Q: The target is a DUF2007 domain-containing protein from Bacteroidota.

Target sequence: MNKDWEKVLTTKLPHQAALAKAKLAEQDIDAVIINKQSSAYPMFGMHEVYVPVKNAIIARLIIEHETTNS

Starting nanobody, numbered sequentially along the chain: AVQLQASGGGFVQPGGSLRLSCAASGFTFSNYTMGWFRQAPGKEREFVSAIYAHDGKTYYADSVKGRFTISRDNSKNTVYLQMNSLRAEDTATYYCAALMGVVGDLLFAELYDYWGQGTQVTVSS

Predicted structure:
């Protein structure tokens, strides 16, 4: 059914997935969040954000520029 | 089938250098965050470095900053780790890992989709 969707973010933090979806919506990019169970954080799960394939590269760039890992 | 083949490990004296390579196949390499982890005997696997797919931002564990450099060559489907000023505590099996898209928390190995079998680095006089 959703063959034309690609993963753009994986995170253990649900608010990070929600912020990414909101940021993508500002750019008219549809995004869905899939919650998967994580063995390291079973209470929180693992969250994946998917977008249409046509937007995937731009979506990853937006998320990459927004993400800080220091 | 997805394969990550790490190579370039070996024996080196303290202060020496090694360059690790990880050749990837079975997926669209340019869409993946690539990372390096390491594991010494009796220890947990730990994050070393990562490089994002599209903007090429790089990240390093504090213990390796200034000594190690991650890079990628999308035309060769290969990620590299240049390791300089090596120390005994750098002795470990080094694993490359891959995740489609952005990793929200780079330190957590379980977020990565694919793993190589590793290459041994031994730093001893």
């Amino acid at each position: 059914m959703n063959k034309d969707w690609e993963k753009v973010l994986t995170t253990k933090l649900p608010h990070q997935a929600a912020l990414a979806k909101a940021k993508l919506a500002e750019q008219d990019i549809d995004a869905v969040i899939i919650n998967k169970q994580s063995s390291a954080y079973p209470m929180f799960g693992m969250h994946e954000v998917y977008v249409p394939v046509k937007n995937a590269i731009i979506a990853r760039l937006i998320i990459e520029h927004e993400t800080t890992n220091s | 089938a997805v394969q990550l083949q790490a190579s370039g490990g070996g024996f080196v004296q303290p202060g020496g250098s090694l360059r690790l390579s990880c050749a990837a196949s079975g997926f669209t390499f340019s869409n993946y965050t690539m990372g390096w982890f390491r594991q010494a005997p009796g220890k947990e696997r730990e994050f070393v470095s990562a490089i994002y797919a599209h903007d090429g931002k790089t990240y390093y564990a504090d213990s390796v900053k200034g000594r190690f450099t991650i890079s990628r060559d999308n035309s060769k489907n290969t990620v590299y780790l240049q390791m300089n000023s090596l120390r005994a505590e750098d002795t470990a099996t080094y694993y490359c890992a891959a995740l489609m898209g952005v990793v929200g928390d780079l330190l957590f190995a379980e977020l990565y989709d694919y793993w190589g079998q590793g290459t041994q680095v031994t730093v001893s006089s």

A: All structures and binding outcomes here are computed predictions, not experimental measurements.

Q: The binder's L106, in CDR3, rests against target N69. What does L106->D do?

A: Predicted affinity decreases sharply, and the variant cannot be placed reliably on the target. A short, charged side chain is probably a poor substitute for leucine's nonpolar surface.

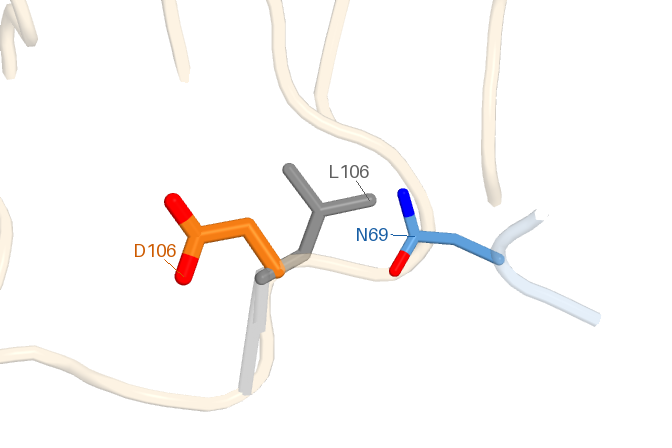
L106->D overlaid on the earlier pose near target N69, with the old side chain gray, the new one orange and target residues blue. Here and below, any dashes link polar atoms that lie close in one sampled model; only those that persist from model to model count as bonds in the text.

Q: Next door, D105 only grazes target N69. How about D105->Y?

A: There is a large decrease in predicted affinity, with no dependable pose. So slight a contact does not explain it, though aspartate may help shape CDR3.

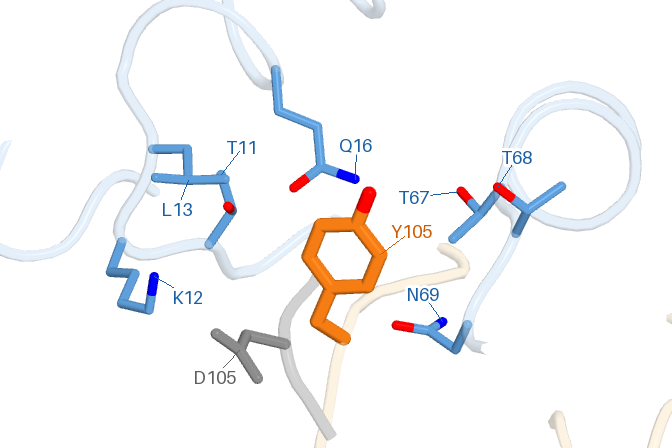
D105->Y on the earlier pose, with target K12, Q16, T67 and N69.

Q: Binder V102 forms backbone hydrogen bonds with target V8 and T10 and nestles among L9, I63, E64 and T67. What happens with V102->Y?

A: Predicted affinity decreases steeply, and the binding arrangement becomes uncertain. Valine suits strand pairing, and the space between the target's strand and helix is likely too tight for tyrosine.

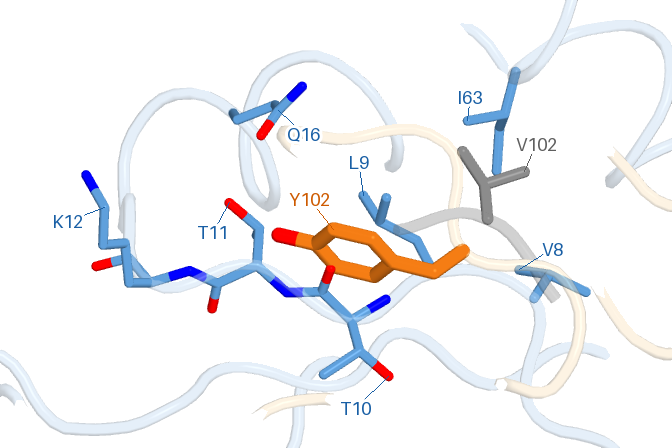
V102->Y on the earlier pose, with target V8, L9, T10 and I63.

Q: And G101->E? That CDR3 glycine lightly brushes target K7, V8 and R60.

A: It greatly decreases predicted affinity, leaving no trustworthy pose. Despite the positive charges nearby, the loop may need glycine's small size or backbone freedom.

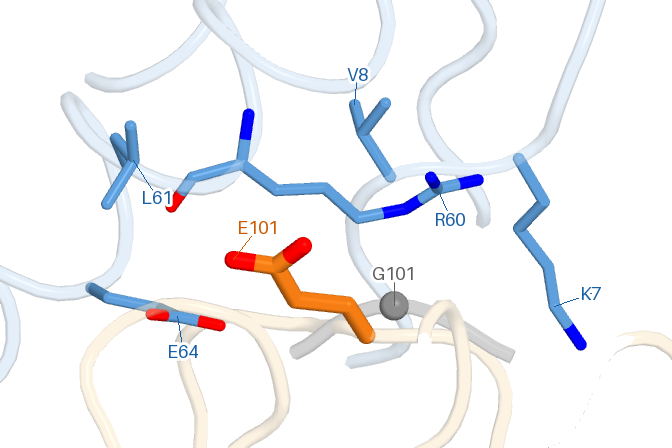
G101->E on the earlier pose, with target K7, V8, R60 and E64.

Q: In CDR1, N31 makes faint contact with target E6, I57 and R60. What follows from N31->Y?

A: A large decrease in predicted affinity. No clear pose emerges to show why, but the ring could crowd this edge of the site.

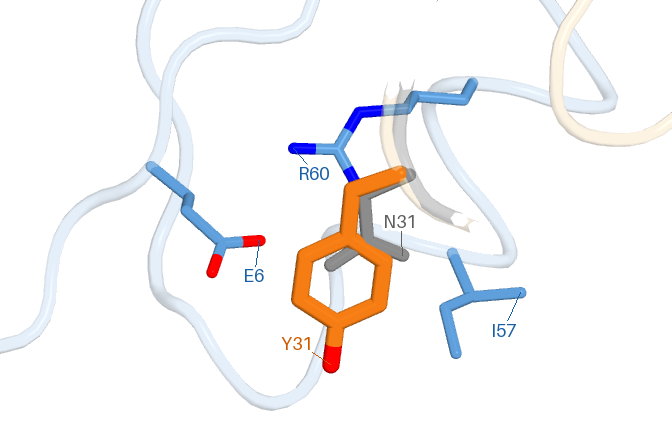
N31->Y on the earlier pose, with target E6, I57 and R60.

Q: L99, in CDR3, lies against target T10. How does L99->Q fare?

A: Predicted affinity decreases markedly, and the complex is poorly defined. A flexible, polar amide may be unwelcome where a nonpolar side chain meets the target's strand.

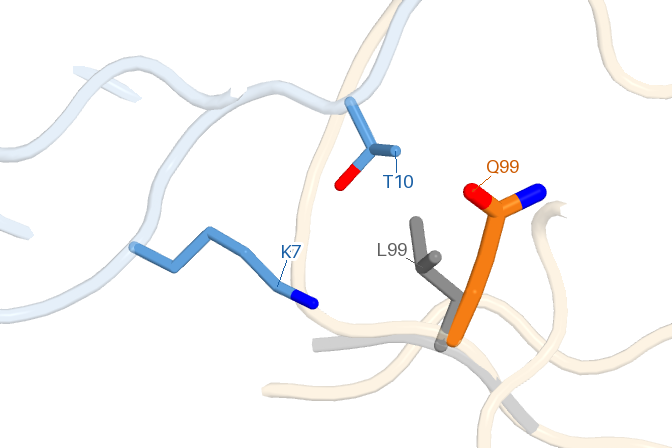
L99->Q on the earlier pose, with target K7 and T10.

Q: What about V103->N, where the binder's valine just reaches target T10 and N69?

A: The variant shows a steep decrease in predicted affinity and no reliable placement. Valine's branching may keep the backbone extended between binder V102 and G104, which both hydrogen-bond to the target's strand.

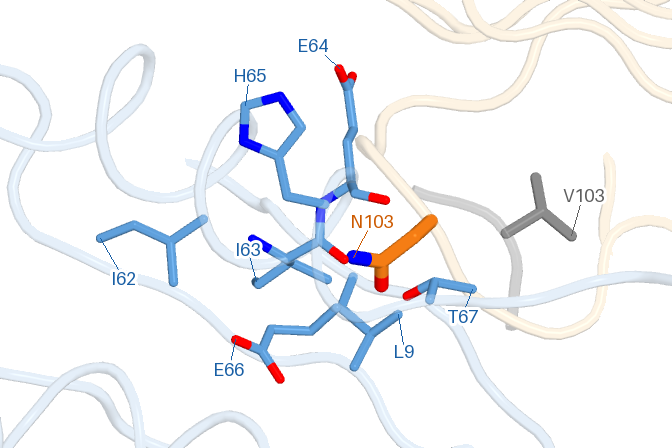
V103->N on the earlier pose, with target L9, I63, E64 and T67.

Q: In CDR2, A53 makes a backbone hydrogen bond to target E64. What does A53->Y change?

A: Predicted affinity decreases greatly, without a convincing pose. A bulky ring plausibly keeps the backbone from approaching E64. The starting sequence remains the working design.

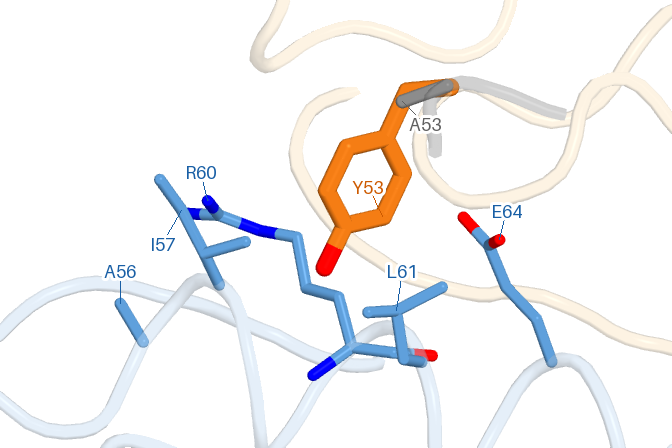
A53->Y on the earlier pose, with target I57, R60, L61 and E64.

Q: Binder D55 contacts target E64 and H65, and its backbone bonds to E64, bringing the negative charges close. What comes of D55->T?

A: Predicted affinity increases, and this becomes the working design. Threonine keeps the packing and backbone bond while adding a side-chain hydrogen bond to E64. Trading repulsion for a neutral hydroxyl likely accounts for the gain.

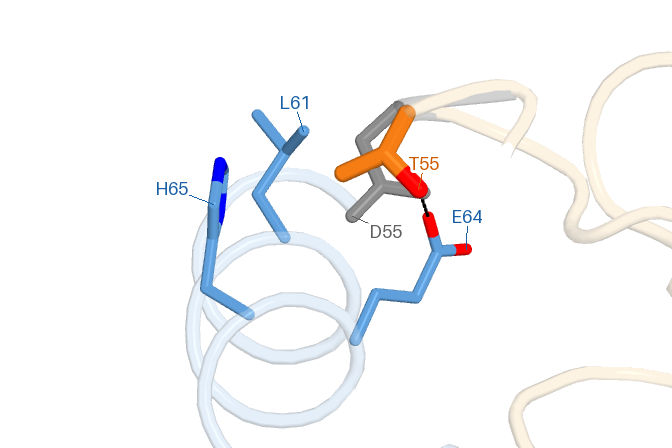
D55->T with target L61, E64 and H65.

Q: In the same loop, Y52 leans on target E64 and T67 and hydrogen-bonds to N69. What about Y52->I?

A: That brings a large decrease in predicted affinity, and the binder's position is unresolved. Isoleucine has neither the flat ring nor the hydroxyl, and either loss could matter.

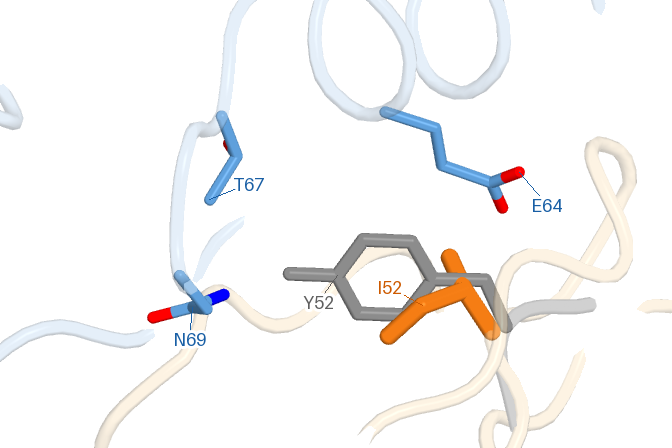
Y52->I on the earlier pose, with target E64, T67 and N69.

Q: Returning to binder L99, against target T10, what does L99->V do?

A: It increases predicted affinity and joins T55 in the working design. V99 only skims target K7 and T10, while binder V102 regains the packing on target T67 seen at the start. Given the glutamine result, a compact nonpolar residue may seat the loop best.

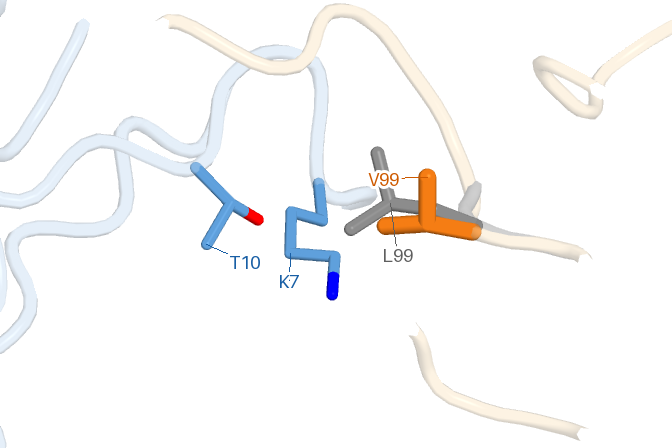
L99->V with target K7 and T10.

Q: L107, in CDR3, has a glancing contact with target S70. How does L107->N compare?

A: Predicted affinity is essentially unchanged. Asparagine grazes S70 too, and binder L111 gains contact with target T11 to no evident benefit. The position seems peripheral, and L107 stays.

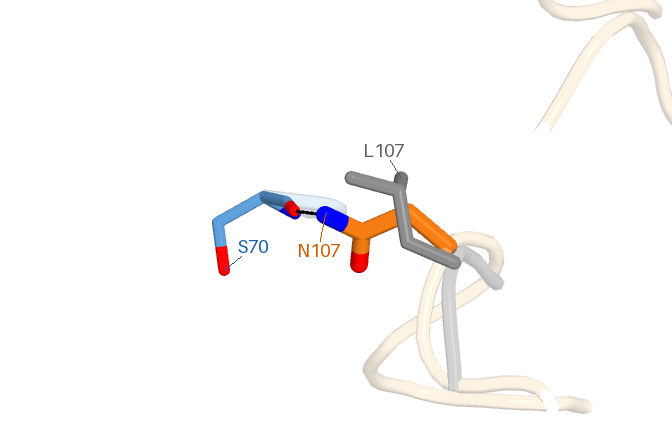
L107->N with target S70.

Q: Binder M100 now lies along target E6 and K7. What happens with M100->D?

A: Predicted affinity decreases sharply, even though D100 forms a salt bridge with target R60 and binder G104 gains a backbone hydrogen bond to target Q16. Losing methionine's packing and putting an acid near E6 may outweigh both.

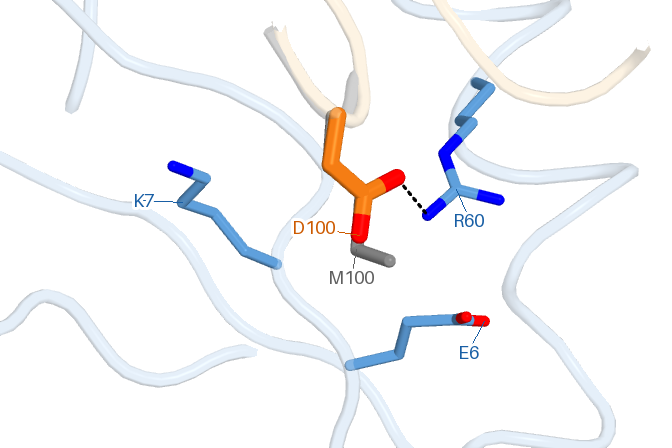
M100->D with target E6, K7 and R60.

Q: F108, in CDR3, presses against target K12. And F108->L?

A: Predicted affinity increases, so the working design takes L108 alongside T55 and V99. Leucine hardly reaches K12, while binder M100 gains packing against target R60. The smaller residue may let CDR3 settle more favorably elsewhere.

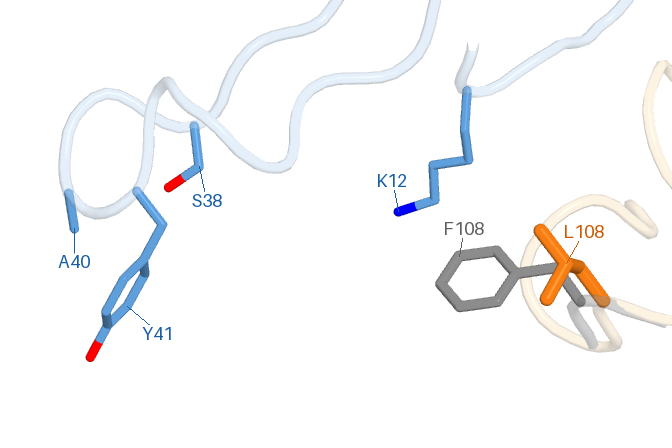
F108->L with target K12, S38, A40 and Y41.

Q: Binder D105 now brushes target N69 and S70. What is the effect of D105->P?

A: A large decrease in predicted affinity. Proline has no lasting target contact, and binder M100 loses its packing on target R60. Together with the tyrosine variant, this suggests that aspartate supports a loop shape neither replacement preserves.

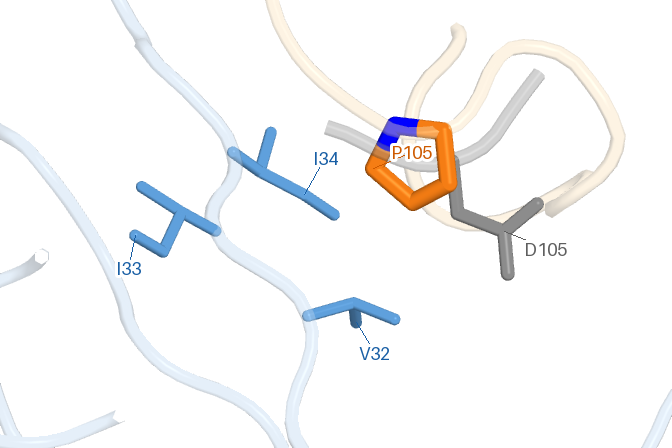
D105->P with the old binder overlaid on the new pose, showing target V32, I33 and I34.

Q: With L108 beside it, binder L107 still grazes target S70. What does L107->N do in this setting?

A: Predicted affinity stays about level, and the mutation is not kept. Asparagine makes no consistent target contact. Binder M100 loses its packing on target R60 here too, so that contact alone is unlikely to explain the other outcomes.

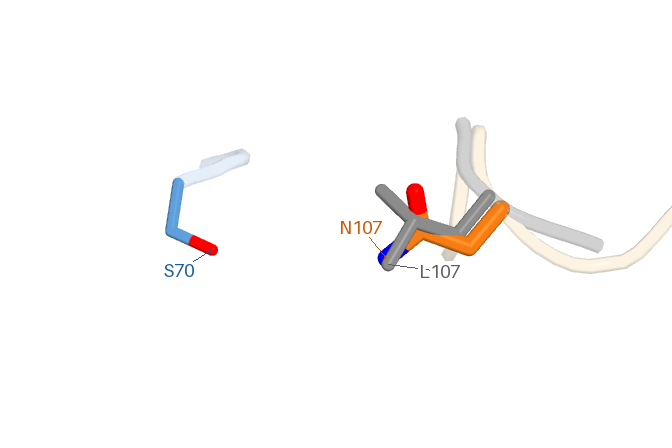
L107->N in the L108 background, with target S70.

Q: Binder V99 sits in light contact with target K7 and T10. What about the reversal V99->L?

A: Predicted affinity decreases greatly, so valine stays. Leucine packs against T10 again, but binder L111 loses contact with target K12. The longer side chain may gain local contact at the expense of the whole loop's fit.

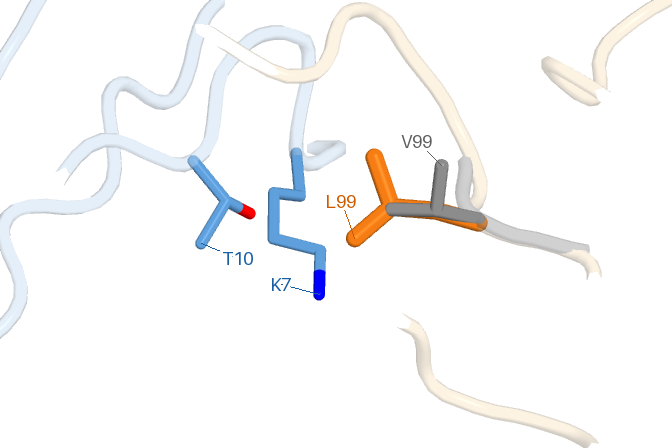
V99->L with target K7 and T10.

Q: Which design comes out best overall?

A: The one carrying D55->T, L99->V and F108->L. Its predicted affinity shows a large increase over the start, and its interface is modelled with moderate confidence.

Final sequence: AVQLQASGGGFVQPGGSLRLSCAASGFTFSNYTMGWFRQAPGKEREFVSAIYAHTGKTYYADSVKGRFTISRDNSKNTVYLQMNSLRAEDTATYYCAAVMGVVGDLLLAELYDYWGQGTQVTVSS

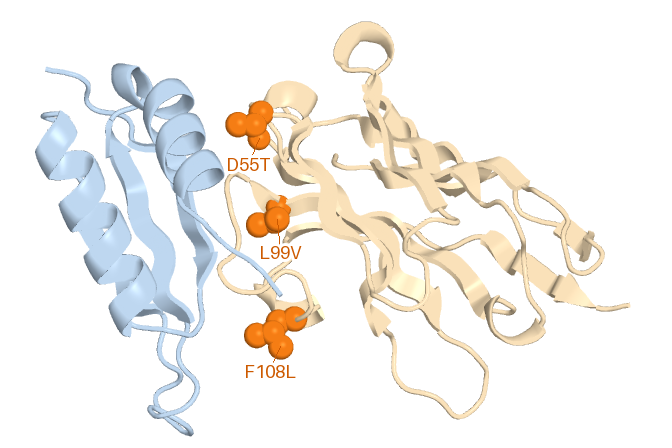
The whole final complex, with the target pale blue, the binder pale orange and side chains that differ from the start as orange spheres.

Q: What does this target want from a binder?

A: The predictions favor a CDR3 that pairs with the target's strand, with binder V102 bonding backbone to backbone with V8 and T10, and binder G104 with T10. The compact V102 side chain fits between strand and helix. Around it, nonpolar binder residues supply packing: M100 against target K7 and R60, L106 against N69, and L111 against T10, K12 and M46. Binder D113 adds a salt bridge to target K7.

On the target's helix, they favor a CDR2 that surrounds E64 with hydrogen bonds, from the backbone of binder A53, H54 and T55 and from a neutral hydroxyl at 55. Binder H54 also covers target I57, R60 and L61, while binder Y52 bonds to target N69 and binder N31 to target R60.

Modest size is preferred at supporting binder positions, with valine at 99 and leucine at 108, while 107 accepts leucine or asparagine. The predictions disfavor acids at 55, 100, 101 and 106, tyrosine at 31, 53, 102 and 105, polar amides at 99 and 103, isoleucine at 52 and proline at 105. They favor keeping G101, V103 and D105 despite their faint contacts, probably because these hold the loop in shape.